Client: The target is a winged helix-turn-helix transcriptional regulator from a Clostridiales bacterium, possibly just one domain of it: MDNQMLRKASRMLKTMADPTRLRILLVLGEGEISVKELCEQLGMEQSAISHQLSVLRRERLVTSRRQGRNSLYAPCDHHIYTLIDQVREHVEEL

The starting binder is a nanobody: QVQLQESGGGLVQPGGSLRLSCAASGDTSRIFAVGWYRQSPGKQRELVATIFAFGIVVHVYSVKGRFTISRENAKNAWYLQMNSLKPEDTGVYYCHARDFGGEKSWGQGTQVTVSS

Predicted complex (target, then binder):
């Protein structure tokens, strides 16, 4: 097993384990959304949401694109939601 | 495919309370999110509150602190407790579900009227 790959996997999982970042990922599961709309839905300040999004983007969990003056965010791919679904199923068995 | 049935709407005075229920049937095992939306006369349908997997809840600012969304796992039912109701809360309230496969379902709606 590559020690660098294990650390990268561990870092990704730690990033997902944060409750605020998990909430962001769940809301993004509904589709592409602006920072403004995320702030409204999650009841958080724009600077706090932008910080969390930058962390998620650095770990390649979300992507962004510009639309005019707005940044729109989306999940990077569907793999994380398959993982989240398995975690949900496991937790609900408890 | 999930089927949704709302109940609990009605006429209430300002300051009053109502509890809306959404019962789900069909293939409910993969539900990702259940939300309540409302539509006032002449306006677009708008999000009120959503509860996601893991019990994570979002509300719009206008109802935060007054409305509470919850889930009863044993009954495949979701509730919207509406307190301190205002005339501007009047509208048709719809239950909406999305599953992990991306399938969406809407209920038929239940009327809420807040009037003195």
């Amino acid at each position: 097993m590559d020690n660098q790959m294990l650390r990268k996997a561990s870092r990704m999982l730690k990033t997902m384990a944060d409750p605020t970042r998990l909430r962001i990922l769940l809301v993004l599961g509904e589709g592409e959304i602006s920072v403004k709309e995320l702030c409204e839905q999650l009841g958080m300040e724009q600077s706090a949401i932008s910080h969390q999004l930058s962390v998620l983007r650095r770990e390649r969990l979300v992507t962004s694109r510009r639309q005019g003056r707005n940044s729109l965010y989306a999940p990077c791919d569907h793999h994380i939601y398959t993982l989240i679904d398995q975690v949900r199923e496991h937790v609900e068995e408890l | 495919q999930v089927q949704l049935q709302e109940s609990g709407g009605g006429l209430v005075q300002p300051g009053g309370s109502l509890r809306l229920s959404c019962a789900a049937s069909g293939d409910t095992s993969r539900i990702f999110a259940v939300g309540w939306y409302r539509q006032s006369p002449g306006k677009q349908r708008e999000l009120v509150a959503t509860i996601f997997a893991f019990g994570i809840v979002v509300h719009v600012y206008s109802v935060k602190g007054r409305f509470t969304i919850s889930r009863e796992n044993a009954k495949n039912a979701w509730y919207l407790q509406m307190n301190s109701l205002k005339p501007e809360d009047t509208g048709v309230y719809y239950c909406h579900a999305r599953d992990f496969g991306g399938e969406k379902s809407w209920g038929q709606g239940t009327q809420v009227t807040v009037s003195s």

Where is the site?

Consultant: Mostly on helices, within the target's stretches Leu22 to Gly31, Glu40 to Leu42 and His78 to Arg88. Numbering is sequential along each chain, and all mutations are in the nanobody. Every structure here, and every gain, loss or tie, is a computational estimate. Each step is compared with the reference, the best design so far.

Client: What does R98K do in CDR3?

Consultant: The predicted effect is neutral, so the start remains the reference. Neither version has a reliable placement on the target, leaving no contacts to compare.

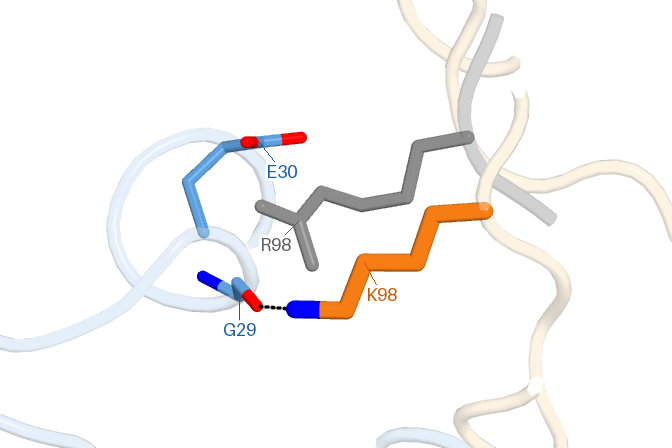
R98K near the target's Gly29 and Glu30, with the old side chain gray, the new one orange and target residues blue. The close-ups each come from a single predicted structure, whose polar contacts are dashed; the text goes by what most predictions agree on, which may be fewer bonds.

Client: And G102L, in the same loop?

Consultant: It is predicted to be advantageous and becomes the reference. The nanobody now adopts a defined pose, with Leu102 against the target's Tyr81. Glycine has no side chain, so the added surface may help seat the loop.

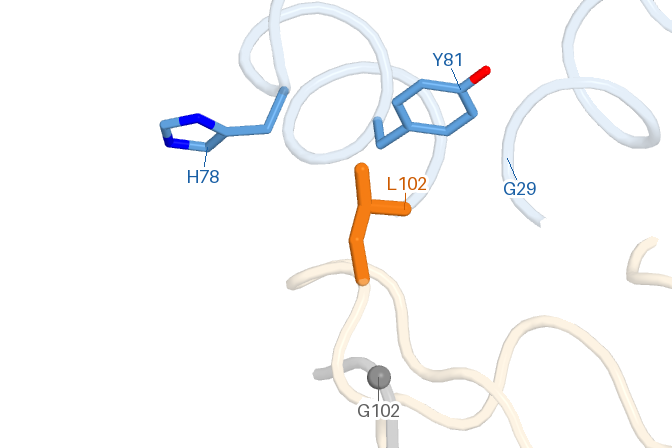
G102L with the target's Gly29, His78 and Tyr81.

Client: What about F52H in CDR2?

Consultant: The predicted effect is negative, and it is dropped. Phe52 rests on the target's Leu26, Val27 and Glu30, whereas with histidine the pose becomes uncertain. A smaller, more polar ring probably covers that largely greasy patch less well.

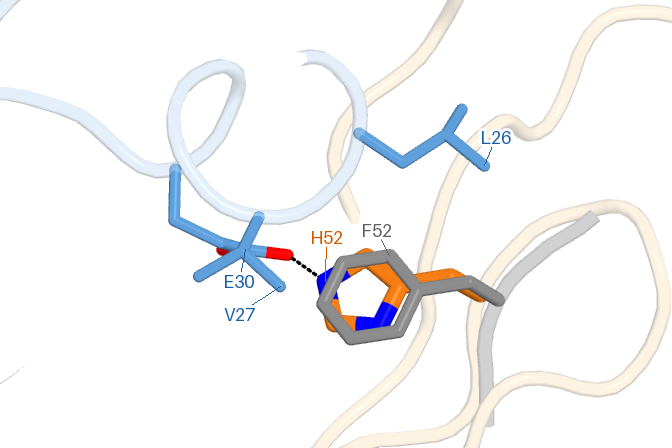
F52H with the target's Leu26, Val27 and Glu30.

Client: Suppose S29N and A33P in CDR1 come with F54Y in CDR2.

Consultant: That set is predicted to be very damaging. In the reference, Ser29 makes a backbone hydrogen bond with the target's Arg88, Ala33 grazes its Glu30, and Phe54 lies against its Ile84 and Arg88. The variant has no dependable pose. Proline could strain the loop, or the tyrosine hydroxyl could fit poorly, but the effects cannot be separated.

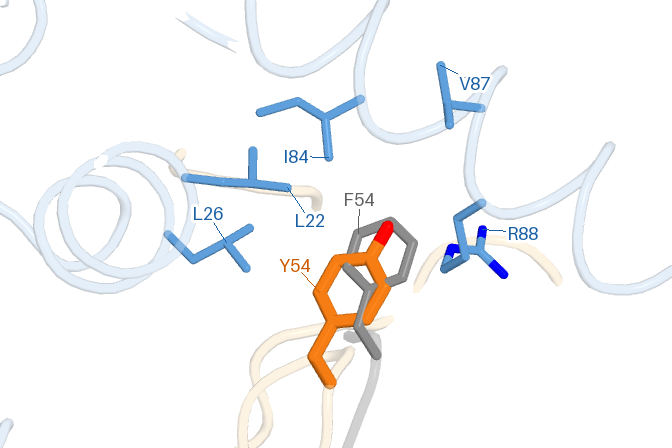
F54Y with the target's Leu22, Leu26, Ile84, Val87 and Arg88.

Client: And F54I by itself?

Consultant: The predicted effect is strongly negative. Phe54's packing on the target's Ile84 and Arg88 gives way to an uncertain pose. Isoleucine is hydrophobic too, so the flat shape and reach of the ring seem to matter.

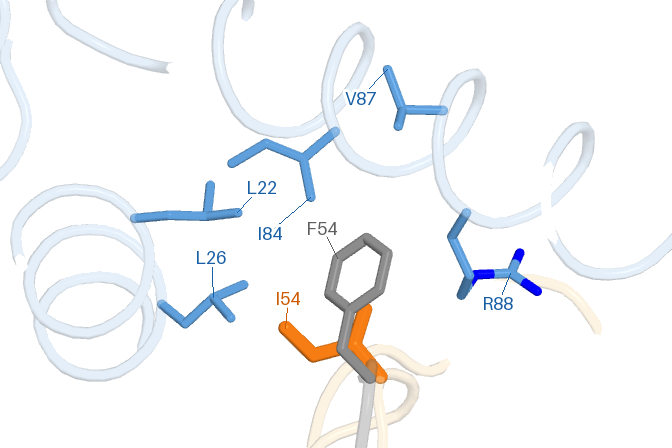
F54I with the target's Leu22, Leu26, Ile84, Val87 and Arg88.

Client: How does A33S fare in CDR1?

Consultant: Its predicted effect is positive, and it joins the reference. Where alanine only brushes the target's Glu30, serine hydrogen-bonds to it, plausibly because a small hydroxyl suits the carboxylate. The nanobody's Arg98 also gains a salt bridge to Glu30, and its Ile56 meets the target's Leu26, although Ser29 loses its bond to Arg88.

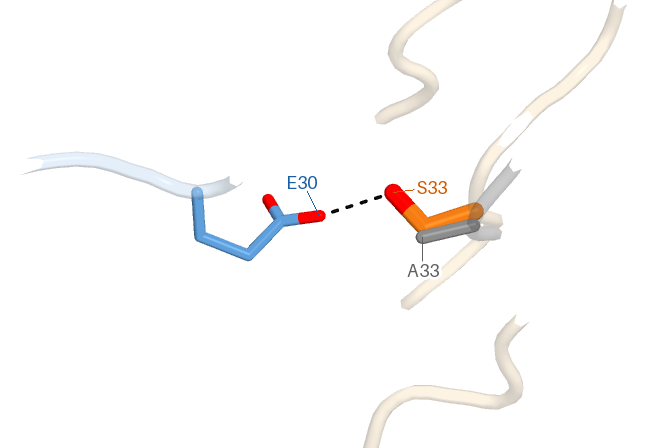
A33S with the target's Glu30.

Client: What happens with F100E in CDR3?

Consultant: It is predicted to be severely damaging. Phe100 sits against the target's Tyr81, Ile84, Asp85 and Arg88, and with glutamate no convincing pose remains. The mutation removes a broad nonpolar face and would put a negative charge near Asp85, both likely costs.

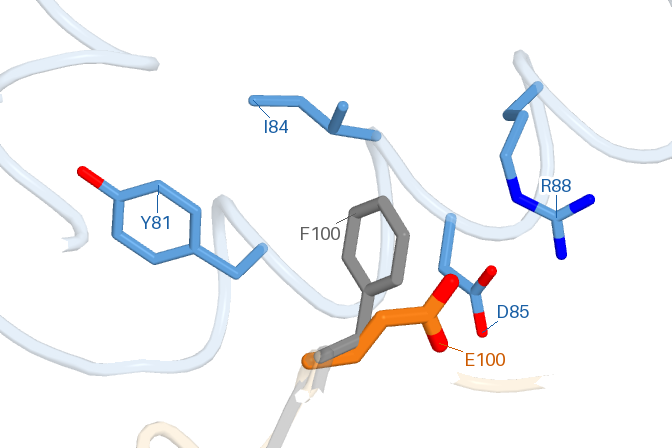
F100E laid onto the earlier design's pose, with the target's Tyr81, Ile84, Asp85 and Arg88.

Client: Take R30K in CDR1, A53V in CDR2 and R98K in CDR3 together.

Consultant: The trio is predicted to be advantageous, and all three carry forward. Lys30 keeps arginine's salt bridge to the target's Asp85, though it lies near the like-charged Arg88. Val53 packs against Arg88, which alanine hardly reaches. Lys98 gives up the salt bridge to the target's Glu30, but keeps the hydrogen bonds to the Gly29 and Glu30 backbone and adds packing on Gly29. Closer packing may be the benefit, but no single mutation can take the credit.

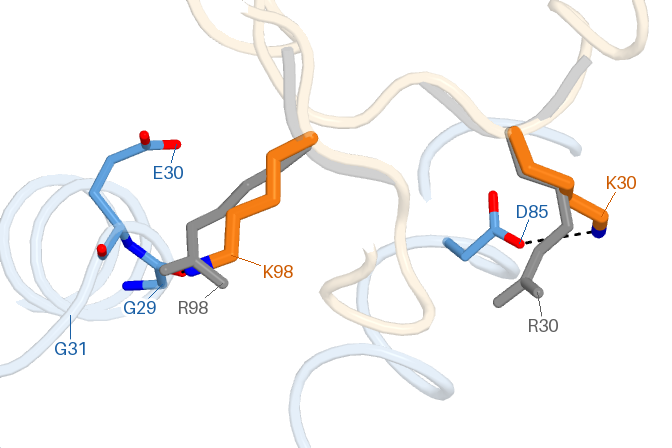
R98K and R30K with the target's Gly29, Glu30, Gly31 and Asp85.

Client: What about S33T?

Consultant: The predicted effect is sharply negative, so serine stays. Both residues hydrogen-bond to the target's Glu30, and the contacts do not explain the drop. Perhaps the extra methyl group crowds a tight spot.

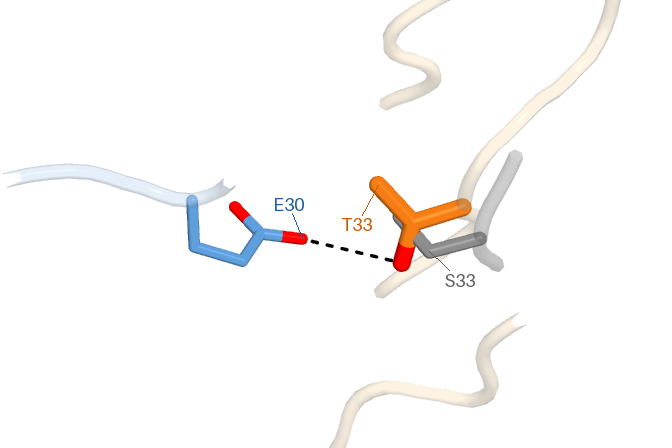
S33T with the target's Glu30.

Client: And V58Y in CDR2?

Consultant: This step is predicted to be highly damaging. Val58 lies against the target's Gln41, and tyrosine keeps that contact while also reaching Val27. The large ring may be awkward to accommodate, though the contacts themselves show no cause.

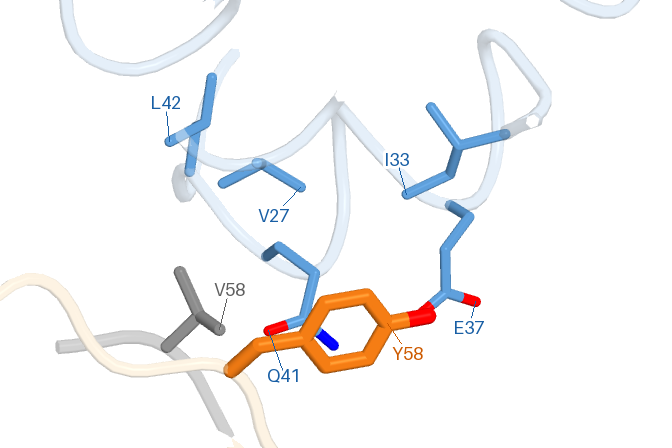
V58Y with the target's Val27, Ile33, Glu37, Gln41 and Leu42.

Client: What does F32W do in CDR1?

Consultant: It has a large negative predicted effect. Tryptophan covers the same target residues as phenylalanine: Leu26, Gly29 and Tyr81. However, the nanobody's Phe100 and Lys30 both move out of contact with the target's Arg88, which suggests that the bigger ring shifts its neighbors.

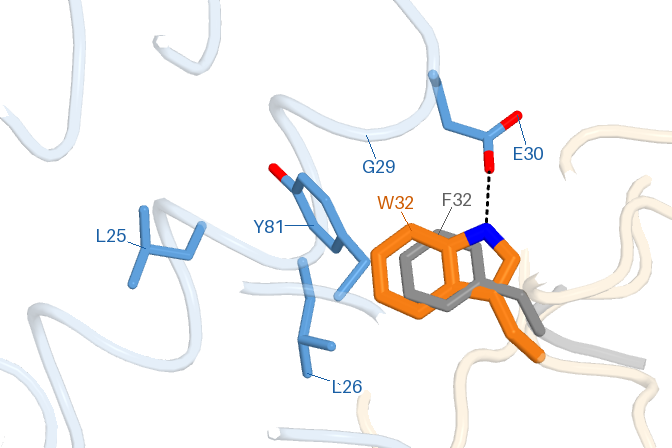
F32W with the target's Leu25, Leu26, Gly29, Glu30 and Tyr81.

Client: Consider K30L and F32D in CDR1, with F52L in CDR2.

Consultant: Together they are predicted to be very damaging, and the pose is no longer reliable. Leucine cannot form Lys30's salt bridge with the target's Asp85, and both aromatic rings lying on its Leu26 are gone, one replaced by a charge. Any of these could contribute.

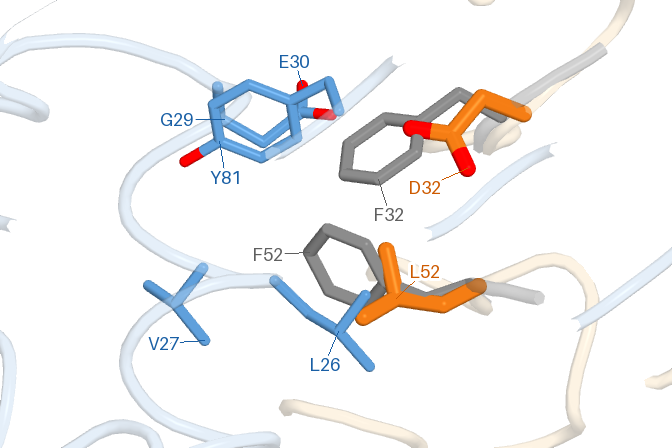
F32D and F52L laid onto the earlier design's pose, with the target's Leu26, Val27, Gly29, Glu30 and Tyr81.

Client: How about F32L, H59N and F100W, one in each CDR?

Consultant: The predicted effect is strongly negative. Leu32 only skims the target residues that Phe32 covers, while Asn59, like histidine, just grazes the target's Glu40 and Gln41. Trp100 trades the target's Arg88 for Leu26 and adds a hydrogen bond to Asp85. Elsewhere in the nanobody, Val53 gains Leu26, but Lys30 loses its salt bridge and Phe54 leaves Ile84. The new contacts apparently fail to repay the losses, whichever mutation causes them.

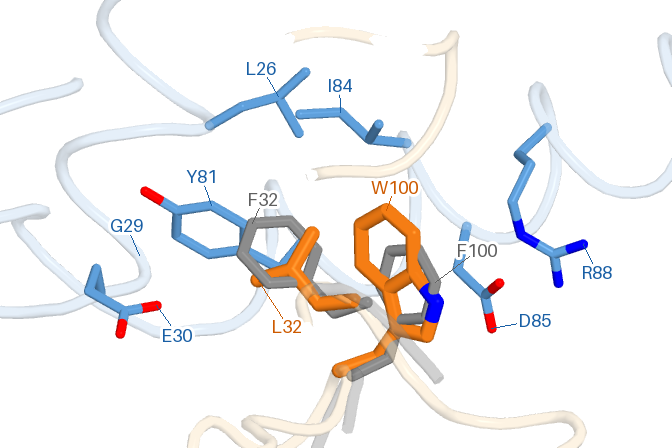
F100W and F32L with the target's Leu26, Gly29, Glu30, Tyr81, Ile84, Asp85 and Arg88.

Client: And T50S in CDR2?

Consultant: It is predicted to be tolerated, with no real gain, so the reference keeps threonine. Either residue makes only glancing contact with the target's Glu30, so the methyl group seems to matter little.

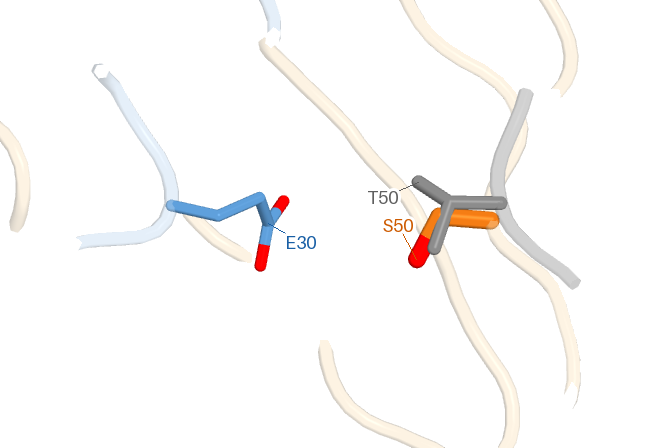
T50S with the target's Glu30.

Client: What about S33K?

Consultant: The prediction is that it is severely damaging. Lysine turns the hydrogen bond with the target's Glu30 into a salt bridge, and the nanobody's Ser29 regains its bond to Arg88. Yet Lys98 stops packing on the target's Gly29, and Phe100 on Arg88. Taken with threonine, this suggests that position 33 has little room, even for a complementary charge.

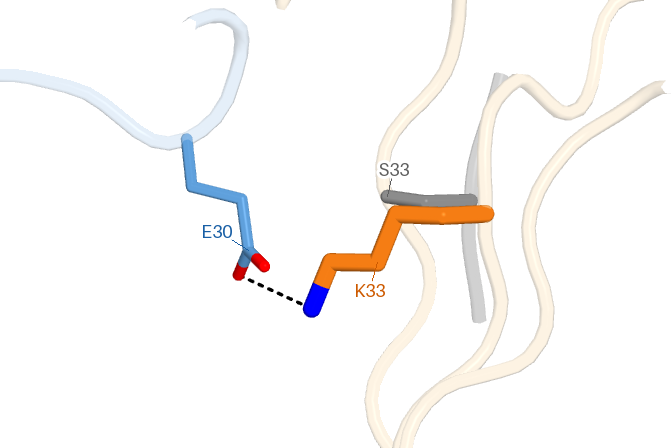
S33K with the target's Glu30.

Client: Suppose V53T and V58F in CDR2 come with H96Q in CDR3.

Consultant: Their predicted effect is heavily negative. The reference has Val53 on the target's Arg88, Val58 on its Gln41 and His96 lightly touching its Glu30, but the variant cannot be placed with confidence. A ring at 58 echoes the tyrosine result, although the other two mutations may share the blame.

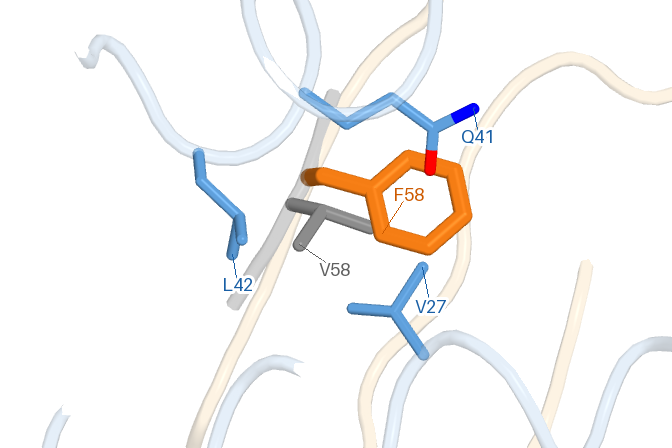
V58F with the target's Val27, Gln41 and Leu42.

Client: What does F32L do alone?

Consultant: It is predicted to be damaging, though less so than with H59N and F100W. Leucine retains the target's Gly29 but loses Leu26 and Tyr81. The nanobody's Phe54, Ile56 and Lys98 each lose a packing contact, despite new contacts from Ser29, Val53 and His96. With leucine seemingly too small and tryptophan too large, phenylalanine looks the best fit.

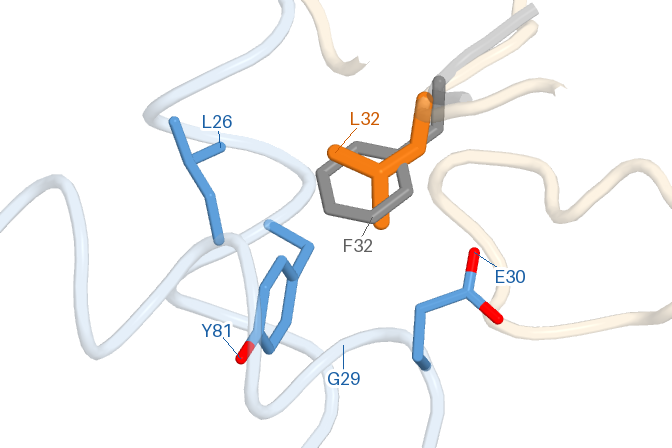
F32L with the target's Leu26, Gly29, Glu30 and Tyr81.

Client: And L102Q in CDR3?

Consultant: The predicted effect is positive, making this the new reference. By now Leu102 rests against the target's His78, and glutamine does the same. The nanobody's Ser29 recovers its backbone bond to Arg88, while Lys98 loses packing on Gly29 and Phe100 on Arg88. Those shifts also accompany S33K, so they do not explain the gain. A polar amide may simply suit the histidine's surroundings.

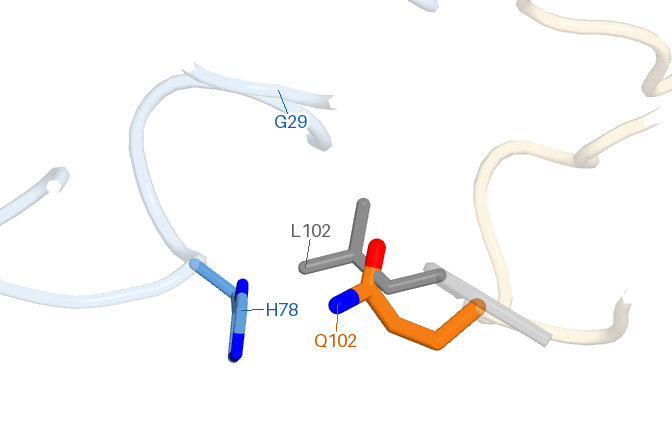
L102Q with the target's Gly29 and His78.

Client: What about I56L and V58T in CDR2, with D99S in CDR3?

Consultant: The combination is predicted to be very damaging. Leu56 still lies on the target's Arg23 and Leu26, and Thr58 on its Gln41. Ser99 grazes the target's Glu30, where aspartate has no stable contact. The nanobody's Gly101 and Gln102 gain backbone hydrogen bonds to Glu30, and Phe54 reaches Leu26. However, Ser33 and Phe52 lose their contacts with Glu30, and Lys98 its bond to the Gly29 backbone. This rearrangement may be the cost, but it cannot be traced to one mutation.

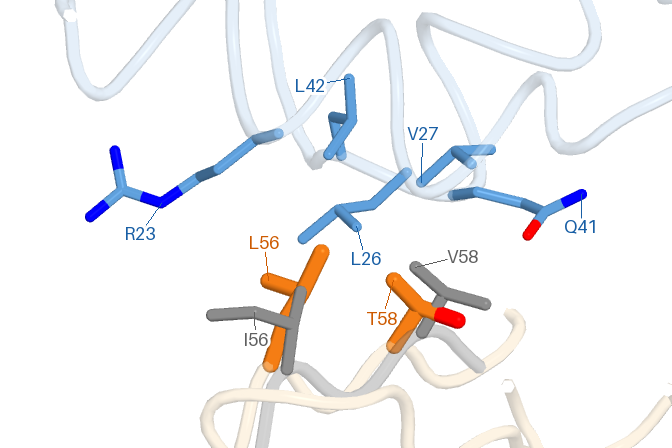
I56L and V58T with the target's Arg23, Leu26, Val27, Gln41 and Leu42.

Client: Which design comes out best overall?

Consultant: The one carrying R30K, A33S, A53V, R98K and G102Q. It is predicted to be far better than the start and has a confidently modelled interface.

Its sequence is: QVQLQESGGGLVQPGGSLRLSCAASGDTSKIFSVGWYRQSPGKQRELVATIFVFGIVVHVYSVKGRFTISRENAKNAWYLQMNSLKPEDTGVYYCHAKDFGQEKSWGQGTQVTVSS

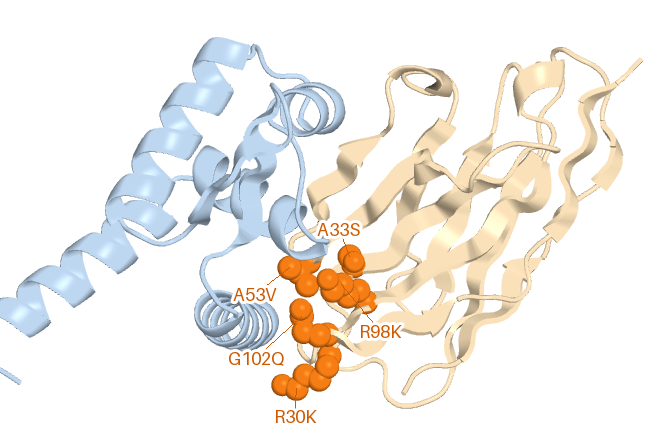
The final complex, with the target pale blue, the nanobody pale orange and side chains that differ from the start as orange spheres.

Client: So what does this target want from a binder?

Consultant: The predictions favor four phenylalanines on its helices: Phe32 on the target's Leu26, Gly29 and Tyr81; Phe52 on Leu26, Val27 and Glu30; Phe54 on Ile84, Val87 and Arg88; and Phe100 on Tyr81, Ile84 and Asp85. The nanobody's Val53, Ile56 and Val58 add compact nonpolar packing against Arg88, Arg23 and Leu26, and Gln41, respectively.

Among polar contacts, they favor a small hydroxyl at binder position 33 for the target's Glu30, and glutamine over leucine at 102 beside His78. The best design also pairs Lys30 with the target's Asp85, Lys98 with its Gly29 backbone, and the Ser29 backbone with its Arg88, though the individual worth of these is unsettled. Position 50 accepts serine or threonine.

They disfavor resizing the ring at 32, swapping the other rings for polar, charged or branched residues, exceeding serine's size at 33, and putting a bulky ring at 58. In these models, an extra contact or salt bridge is no assurance of improvement, and fit appears to count for more.